# An antibody Fv against a Kurthia SprT-like protein

A lysine sits on a helix with a glutamate one turn away, offering a binder opposite charges side by side. Nearby lie aromatic, aliphatic and amide side chains, on helices and in loops. This site belongs to a SprT-like domain-containing protein from Kurthia, of which the sequence here may be a single domain.

Target: MKKWWSYLIVALIVMNERHFAKRFLRKHYNVDLTVPIYVSTKILREGSLGIFVMKNAYEPSYIAIDASLASSKNRQLFRRVLIHELIHYALFVQQLPFQDDSPLFHKEVIKHGSLLSGQVMIENGHFSLLDEAI

Starting Fv: VH: EVKLLESGGGLVQPGGSLKLSCAASGFTFSSYNMNWVRQAPGKGLEWIGEILLDGSYTNYTPSLKDKFIISRDNAKNTLYLQMIKVRSEDTALYYCVRKDTNLLLLDSWGQGTLVTVSA VL: QAVVTQESALTTSPGETVTLTCRSSTGAVTYQNYANWVQEKPDHLFTGLIGGNFKRAPGVPARFSGSLIGDKAALTITGAQTEDEAIYFCALRYNGHSVFGGGTKLTVL

Structure prediction before any mutation:
């Protein structure tokens, strides 16, 4: 009955987050966003809430966020996960240390109020934040 | 027009220290990564290092890592190069250089300030 | 430490096509090396022309182009002009730092 409204809401969330991503990258890194941002149902089952994918050692491919975050209830978490992936993207395209274990990446994540890997716990379909990454 | 004006060069004795400045105008300074490059007399260019647009990260040519400190003051539109325990081989013109992160290009250069290290 | 090598000097004539090259001591120049081409005119007037191997800066004449040819980065001037007489430096990026070549003096007669 209102299933297509749910698809429209998800599409509006992703469109708004794409606009945010462009502003964020230009403001904080002076970098253009040249890749799509997707929502996918496969990200969480592989142990992640978001990913940044490279085509090769020098070309970015896409960013994807788990579909479970594309809702009104989870929009703040969606944004924080997206910022994490945007930092990977920005450092990668500048040929700076961009991996999860790099000190620069950790510093940038903290600077922008994002999440480190392992800071989110999932129980009974609810997301909660941990004080420290597991 | 993009303008980069280096200053603070001059005569310094070996073992001394010197702090160079670069005044930036004609663009939003806080939106650009910045670099220092030098050119010794009769020699080519040598990249010294870079600093991110917010000053949070610096990176240097490995052999020069302990000789220089790059910093910036975005409120004053100024880039700095601190030279530590200078030697005669540090005699050079020192250039302030802007980097375009989308072009990956050292696009705008100052005219340089001369540092002479002499006993 | 990587060494970047350029021709020391080249001579061309107005209207001719000339290609300057940039060689890496570590092997073939790749997309990861993000070649820069920088023009120096008298006295110490530097302008960035090409970044990311291929990307011409706004305001740089279309006769300047960047490419990868064989194992080298290349700057091609198609239809050289007398005002193109200058020294041309390339710089290659190596895992977080840049190395300049020795520069090529281009004479246009």

All structures and binding effects here are computed predictions, not experimental findings. Numbering is sequential along each chain, and binder residues are marked heavy or light. Each candidate is compared with the baseline, the best design up to that point.

## 1. Heavy S31N + heavy D54A + light Q32I

The heavy Ser31 backbone hydrogen-bonds to target Asn30, and light Gln32 rests against target Ala57 and Tyr58. Heavy Asp54 forms a salt bridge with target Lys111, close to the like-charged Glu108. When these changes are introduced, the predicted complex is far weaker. No reliable pose emerges. Alanine cannot keep the salt bridge, which is a plausible cause, though the changes are not separated.

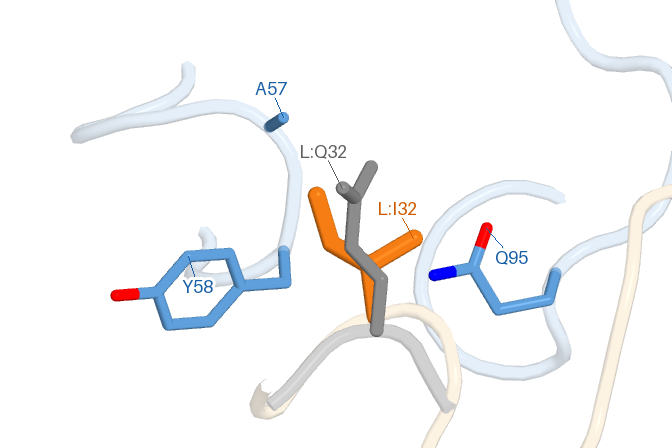
Light Q32I laid onto the earlier pose near target Ala57, Tyr58 and Gln95, with the old side chain gray, the new one orange and target residues blue. Here and below, any dashes link polar atoms that lie close in one sampled model; the discussion ignores those that don't recur across predictions.

## 2. Heavy Y32R + heavy N102H

Heavy Tyr32 only grazes target Asn30. Heavy Asn102 lies against target Val31 and Asp32, hydrogen-bonding to the aspartate's backbone and side chain. After these changes, the binder is expected to hold on much more loosely. Its placement is uncertain, but a rigid imidazole may be unable to copy the amide's bonding geometry.

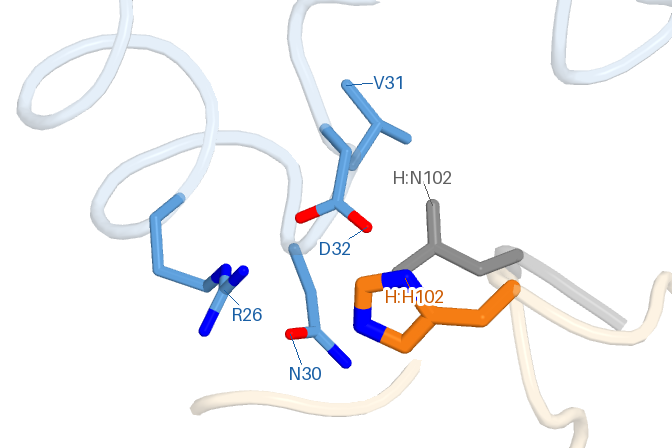
Heavy N102H with target Arg26, Asn30, Val31 and Asp32.

## 3. Heavy N33K + heavy D54E

Heavy Asn33 hydrogen-bonds to target Gln94, while heavy Asp54 pairs with target Lys111. Relative to the baseline, modelled binding deteriorates sharply, and the Fv finds no dependable position. Glutamate preserves the charge, so the extra length of either side chain, or the new positive charge, may be responsible.

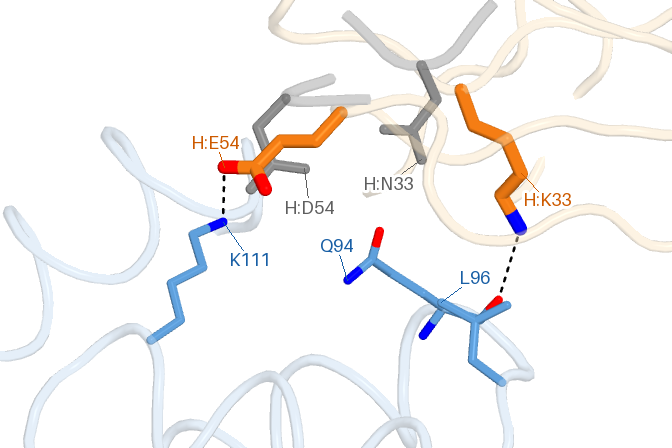
Heavy D54E and heavy N33K with target Gln94, Leu96 and Lys111.

## 4. Heavy Y32N + light Q32F

Heavy Tyr32 brushes target Asn30, and light Gln32 meets target Ala57 and Tyr58. Given these changes, predicted binding drops. Heavy Asn32 remains marginal, while light Phe32 touches Ala57 but not Tyr58. The contacts explain little, and the heavy tyrosine may have a role in supporting its loop.

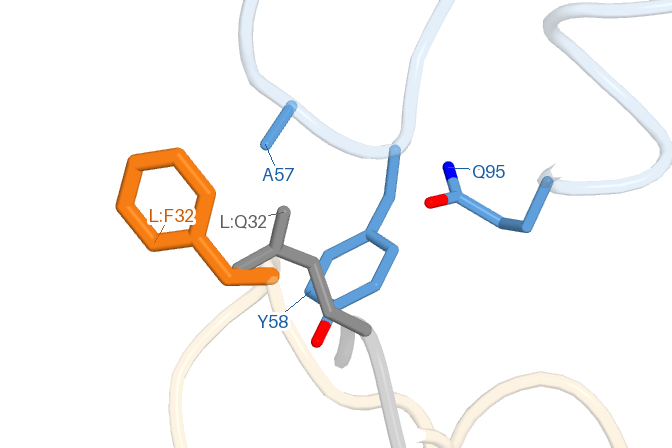
Light Q32F with target Ala57, Tyr58 and Gln95.

## 5. Heavy L53W + heavy S56T

Heavy Leu53 nestles against target His28 and Tyr29. Heavy Ser56 hydrogen-bonds to target Lys111 and, through its backbone, to Lys107. In this binder, the pair greatly reduces computed binding. The pose is unresolved. An indole may be too large for the leucine's space, or threonine's branch may disturb the CDR-H2 loop.

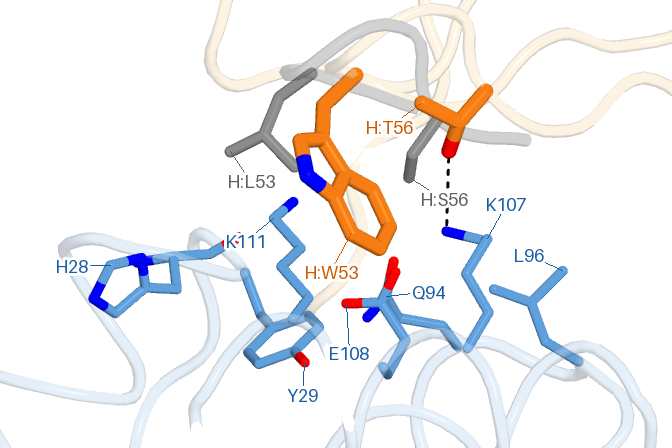
Heavy L53W and heavy S56T with target His28, Tyr29, Gln94, Leu96, Lys107, Glu108 and Lys111.

## 6. Heavy N102K + light Y31M

Heavy Asn102 bonds to target Asp32, and light Tyr31 leans on target Tyr58. The pair seems to hurt predicted binding badly, leaving no trustworthy pose. Lysine complements aspartate in charge, but probably cannot replace a short amide that also engages the backbone. The loss of the light-chain ring may contribute.

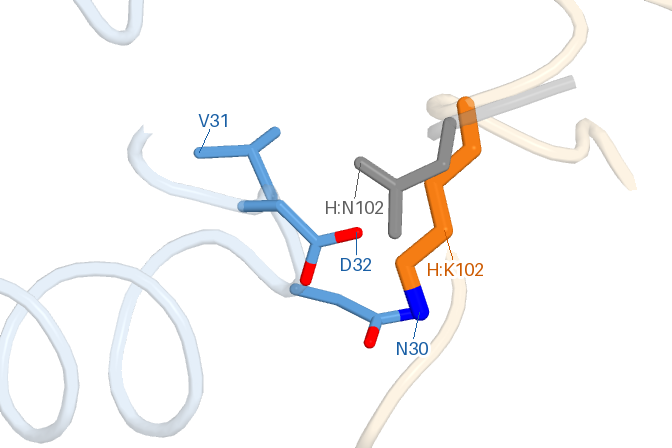
Heavy N102K with target Asn30, Val31 and Asp32.

## 7. Heavy N102V + light Y31A

The same residues change: heavy Asn102, beside target Val31 and Asp32, and light Tyr31, beside target Tyr58. With these replacements, the modelled complex is far weaker and its arrangement doubtful. Valine is close to asparagine in size, but its side chain cannot hydrogen-bond. Alanine also offers Tyr58 little surface.

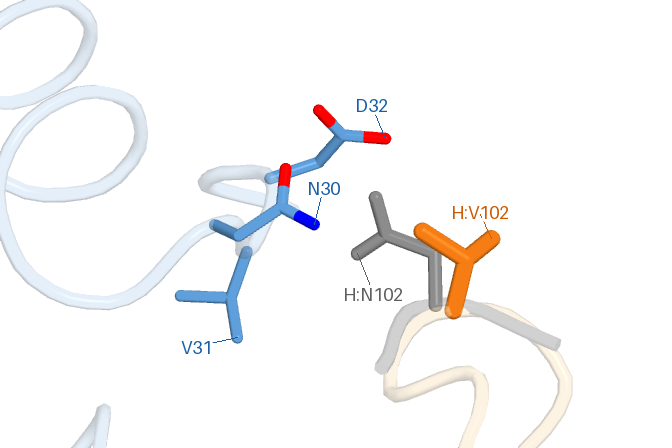
Heavy N102V with target Asn30, Val31 and Asp32.

## 8. Heavy S31Q + heavy S56D

Heavy Ser31 bonds through its backbone to target Asn30, and heavy Ser56 bonds to target Lys107 and Lys111. After these changes, the binder is predicted to hold on more tightly, and both carry forward.

Both backbone bonds survive. Heavy Gln31 also reaches the backbone of target Lys27, while heavy Asp56 lies along Lys107 and forms a salt bridge with Lys111. Longer reach and better charge matching probably outweigh the lost contact between light Gln32 and target Tyr58.

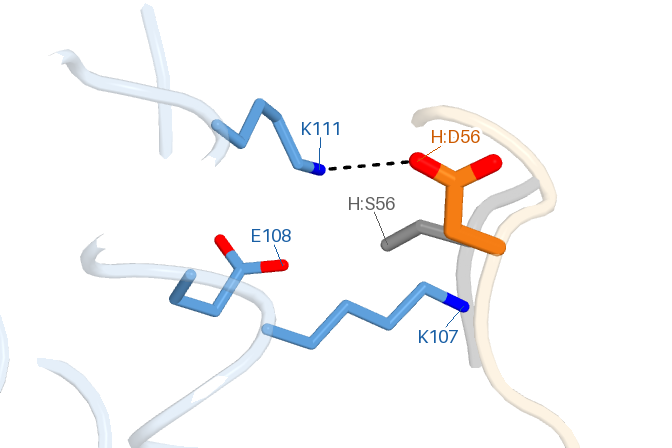
Heavy S56D with target Lys107, Glu108 and Lys111.

## 9. Heavy T101Q + light T30P

Heavy Thr101 hydrogen-bonds to the target Asn30 backbone and touches Gln94. Light Thr30 has no lasting target contact. Relative to the baseline, computed binding improves, and both changes are kept.

Heavy Gln101 stays against Gln94 but bonds to the target Tyr29 backbone instead. Light Tyr34 and Arg93 gain bonds to the backbones of target Tyr58 and Gln95, respectively, and heavy Gln31 settles against Asn30. Light Pro30 makes no steady contact, though it may stiffen CDR-L1.

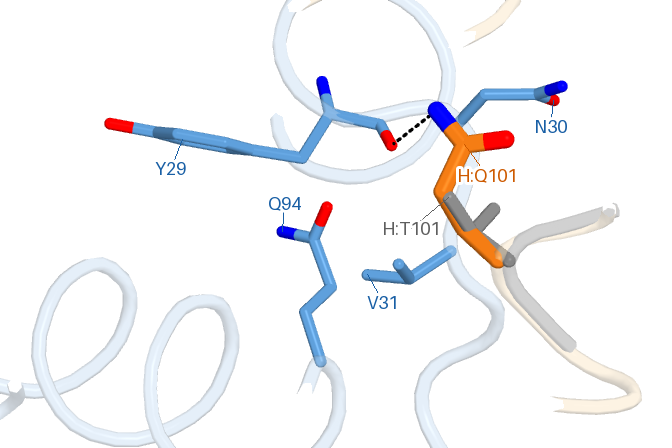
Heavy T101Q with target Tyr29, Asn30, Val31 and Gln94.

## 10. Heavy N102H + light Y34W

Heavy Asn102 now bonds to the backbones of target Asn30 and Asp32. Light Tyr34 contacts target Tyr58 and Gln95, bonding to the former's backbone. Given these changes, expected binding drops.

Heavy His102 touches Asn30 and bonds to the Asp32 side chain, and light Trp34 keeps its neighbors, but both lose their bonds to target backbone. So do heavy Gln31 and Gln101, suggesting that the larger rings unsettle a wider network.

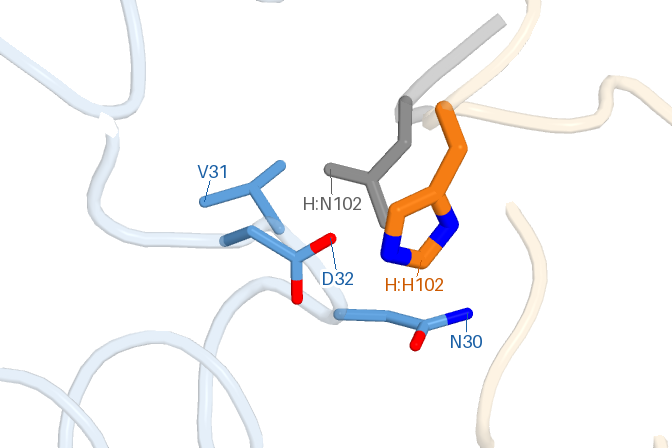
Heavy N102H with target Asn30, Val31 and Asp32.

## 11. Heavy N33H + heavy L104Y

Heavy Asn33 hydrogen-bonds to target Gln94, and heavy Leu104 presses against the same residue. In this binder, the pair strongly reduces predicted binding.

Yet heavy His33 keeps the bond, and heavy Tyr104 adds contact with target Val93, including a backbone bond. Light Tyr34 loses its bond to target Tyr58. These contacts do not explain so large a fall, though crowding around Gln94 is possible.

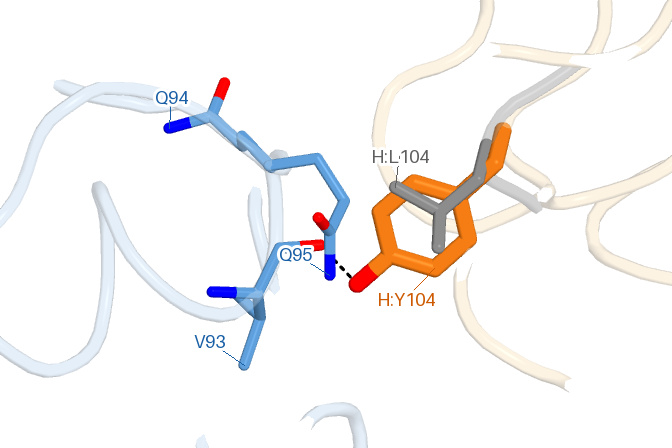
Heavy L104Y with target Val93, Gln94 and Gln95.

## 12. Heavy L53F + heavy D56L

Heavy Leu53 contacts target His28 and Tyr29, while heavy Asp56 engages target Lys107 and Lys111. The pair seems to hurt modelled binding severely, and no credible pose results. Leucine cannot form the salt bridge, and a ring at heavy position 53 may again be too bulky.

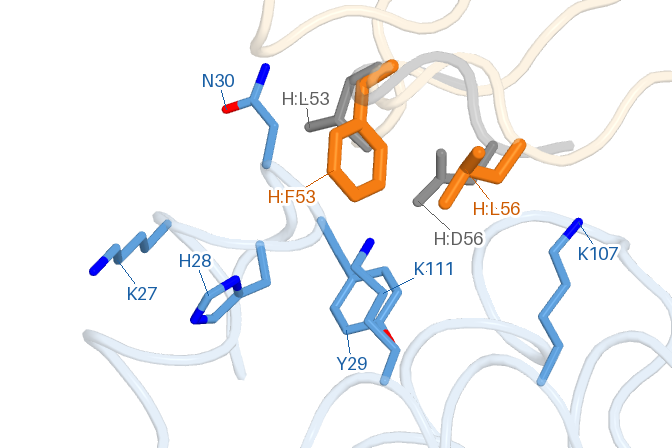
Heavy L53F and heavy D56L with target Lys27, His28, Tyr29, Asn30, Lys107 and Lys111.

## 13. Heavy L52M + light A35V

Heavy Leu52 sits against target Leu96 and Leu104. Light Ala35 makes no persistent target contact. When these changes are introduced, the predicted complex is tighter, and it becomes the baseline.

Heavy Met52 keeps both leucines and reaches target Tyr29, plausibly because its flexible, unbranched chain fits this hydrophobic patch. Heavy Tyr57 gains contact with target Leu96, and heavy Lys99 bonds to target Gln95. Light Asn33 takes over the Tyr58 backbone bond from light Tyr34. Any effect of light Val35 is probably indirect.

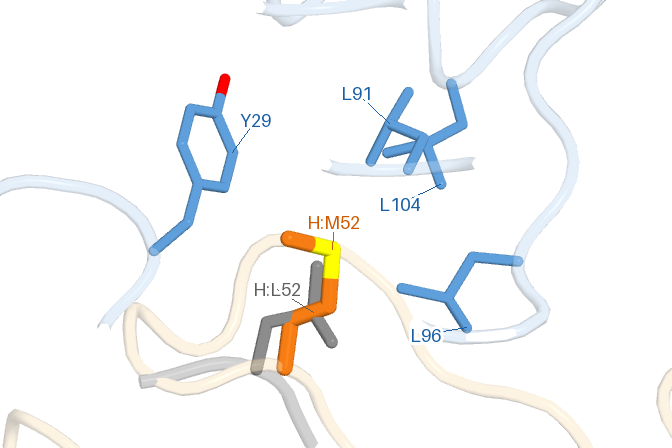
Heavy L52M with target Tyr29, Leu91, Leu96 and Leu104.

## 14. Heavy L106F + light Y34S + light Y94F

Light Tyr34 lies against target Tyr58 and Gln95, whereas heavy Leu106 and light Tyr94 have no steady target contact. After these changes, the binder is expected to hold on more tightly, and all are retained.

Light Ser34 only skims Gln95, and neither phenylalanine engages the target. Heavy Gln101 gains contact with target Asn30, while heavy Lys99 loses its Gln95 bond. The contacts leave the gain largely unexplained, although the loops may sit better.

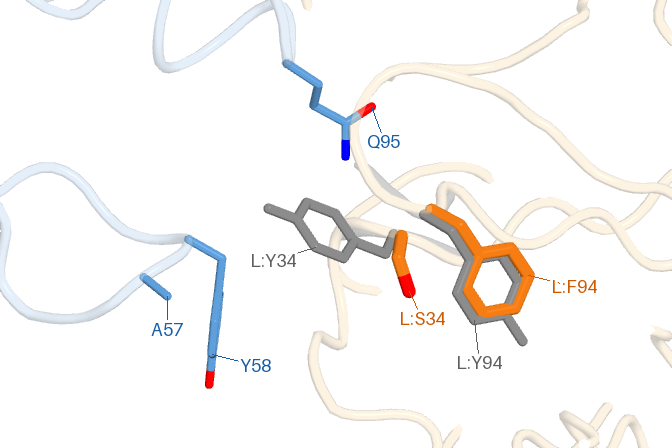
Light Y34S and light Y94F with target Ala57, Tyr58 and Gln95.

## 15. Heavy K99I + light Y31P

Heavy Lys99 has only slight contact with target Gln95, and light Tyr31 rests on target Tyr58. Relative to the baseline, predicted binding is about unchanged, so neither change is kept.

Heavy Ile99 makes no steady contact, while light Pro31 still meets Tyr58. Heavy Gln101 loses its contact with target Asn30, and heavy Asn102 its bond there. Light position 31 apparently need not be aromatic, which points toward heavy position 102 in candidates 6 and 7.

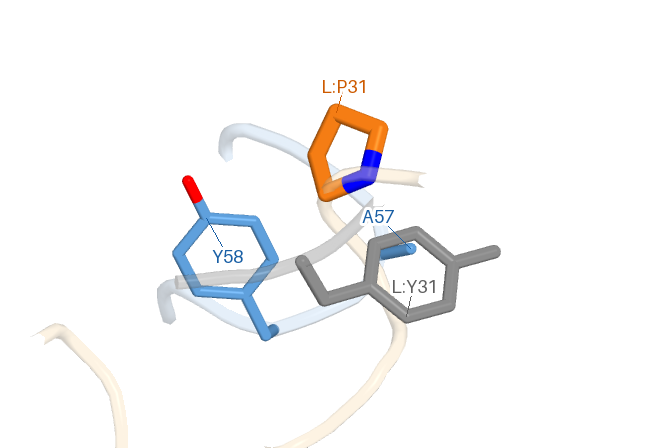
Light Y31P with target Ala57 and Tyr58.

## The resulting design

Candidate 14 is the best overall, with a confidently modelled interface and predicted binding far above the start. It carries heavy S31Q + L52M + S56D + T101Q + L106F and light T30P + Y34S + A35V + Y94F.

Final Fv: VH: EVKLLESGGGLVQPGGSLKLSCAASGFTFSQYNMNWVRQAPGKGLEWIGEIMLDGDYTNYTPSLKDKFIISRDNAKNTLYLQMIKVRSEDTALYYCVRKDQNLLLFDSWGQGTLVTVSA VL: QAVVTQESALTTSPGETVTLTCRSSTGAVPYQNSVNWVQEKPDHLFTGLIGGNFKRAPGVPARFSGSLIGDKAALTITGAQTEDEAIYFCALRFNGHSVFGGGTKLTVL

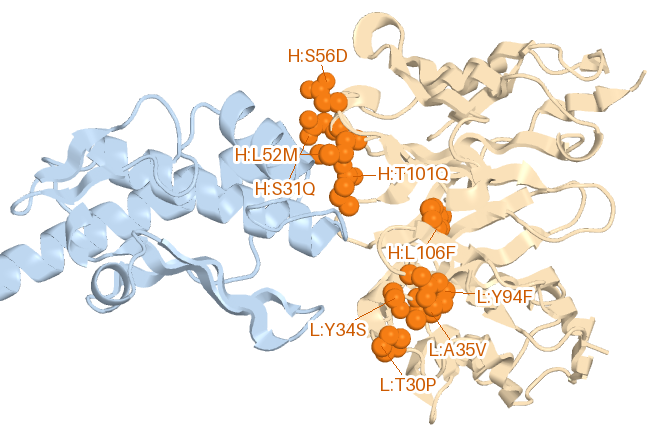
The whole final complex, with the target pale blue, the binder pale orange and side chains that differ from the start as orange spheres.

## What the target wants

Because changes come in groups, preferences at single positions are inferences. The predictions favor amides that bond to the target backbone between Lys27 and Asp32: glutamine at heavy 31 and 101, and asparagine at heavy 102. They favor aspartates at heavy 54 and 56 facing target Lys111, and asparagine at heavy 33 facing Gln94.

The hydrophobic patch of target Tyr29, Leu96 and Leu104 suits methionine at heavy 52, flanked by heavy Leu53 and Tyr57. Light Asn33 and Arg93 bond to the backbones of target Tyr58 and Gln95, while light 31 supplies a surface for Tyr58 and light 34 can be small.

The predictions discourage aromatic rings at heavy 53 and 104, tryptophan at light 34, loss of either aspartate, and replacement of heavy Tyr32, Asn33 or Asn102. At this site, well-placed amides and carboxylates tend to fare better than added bulk.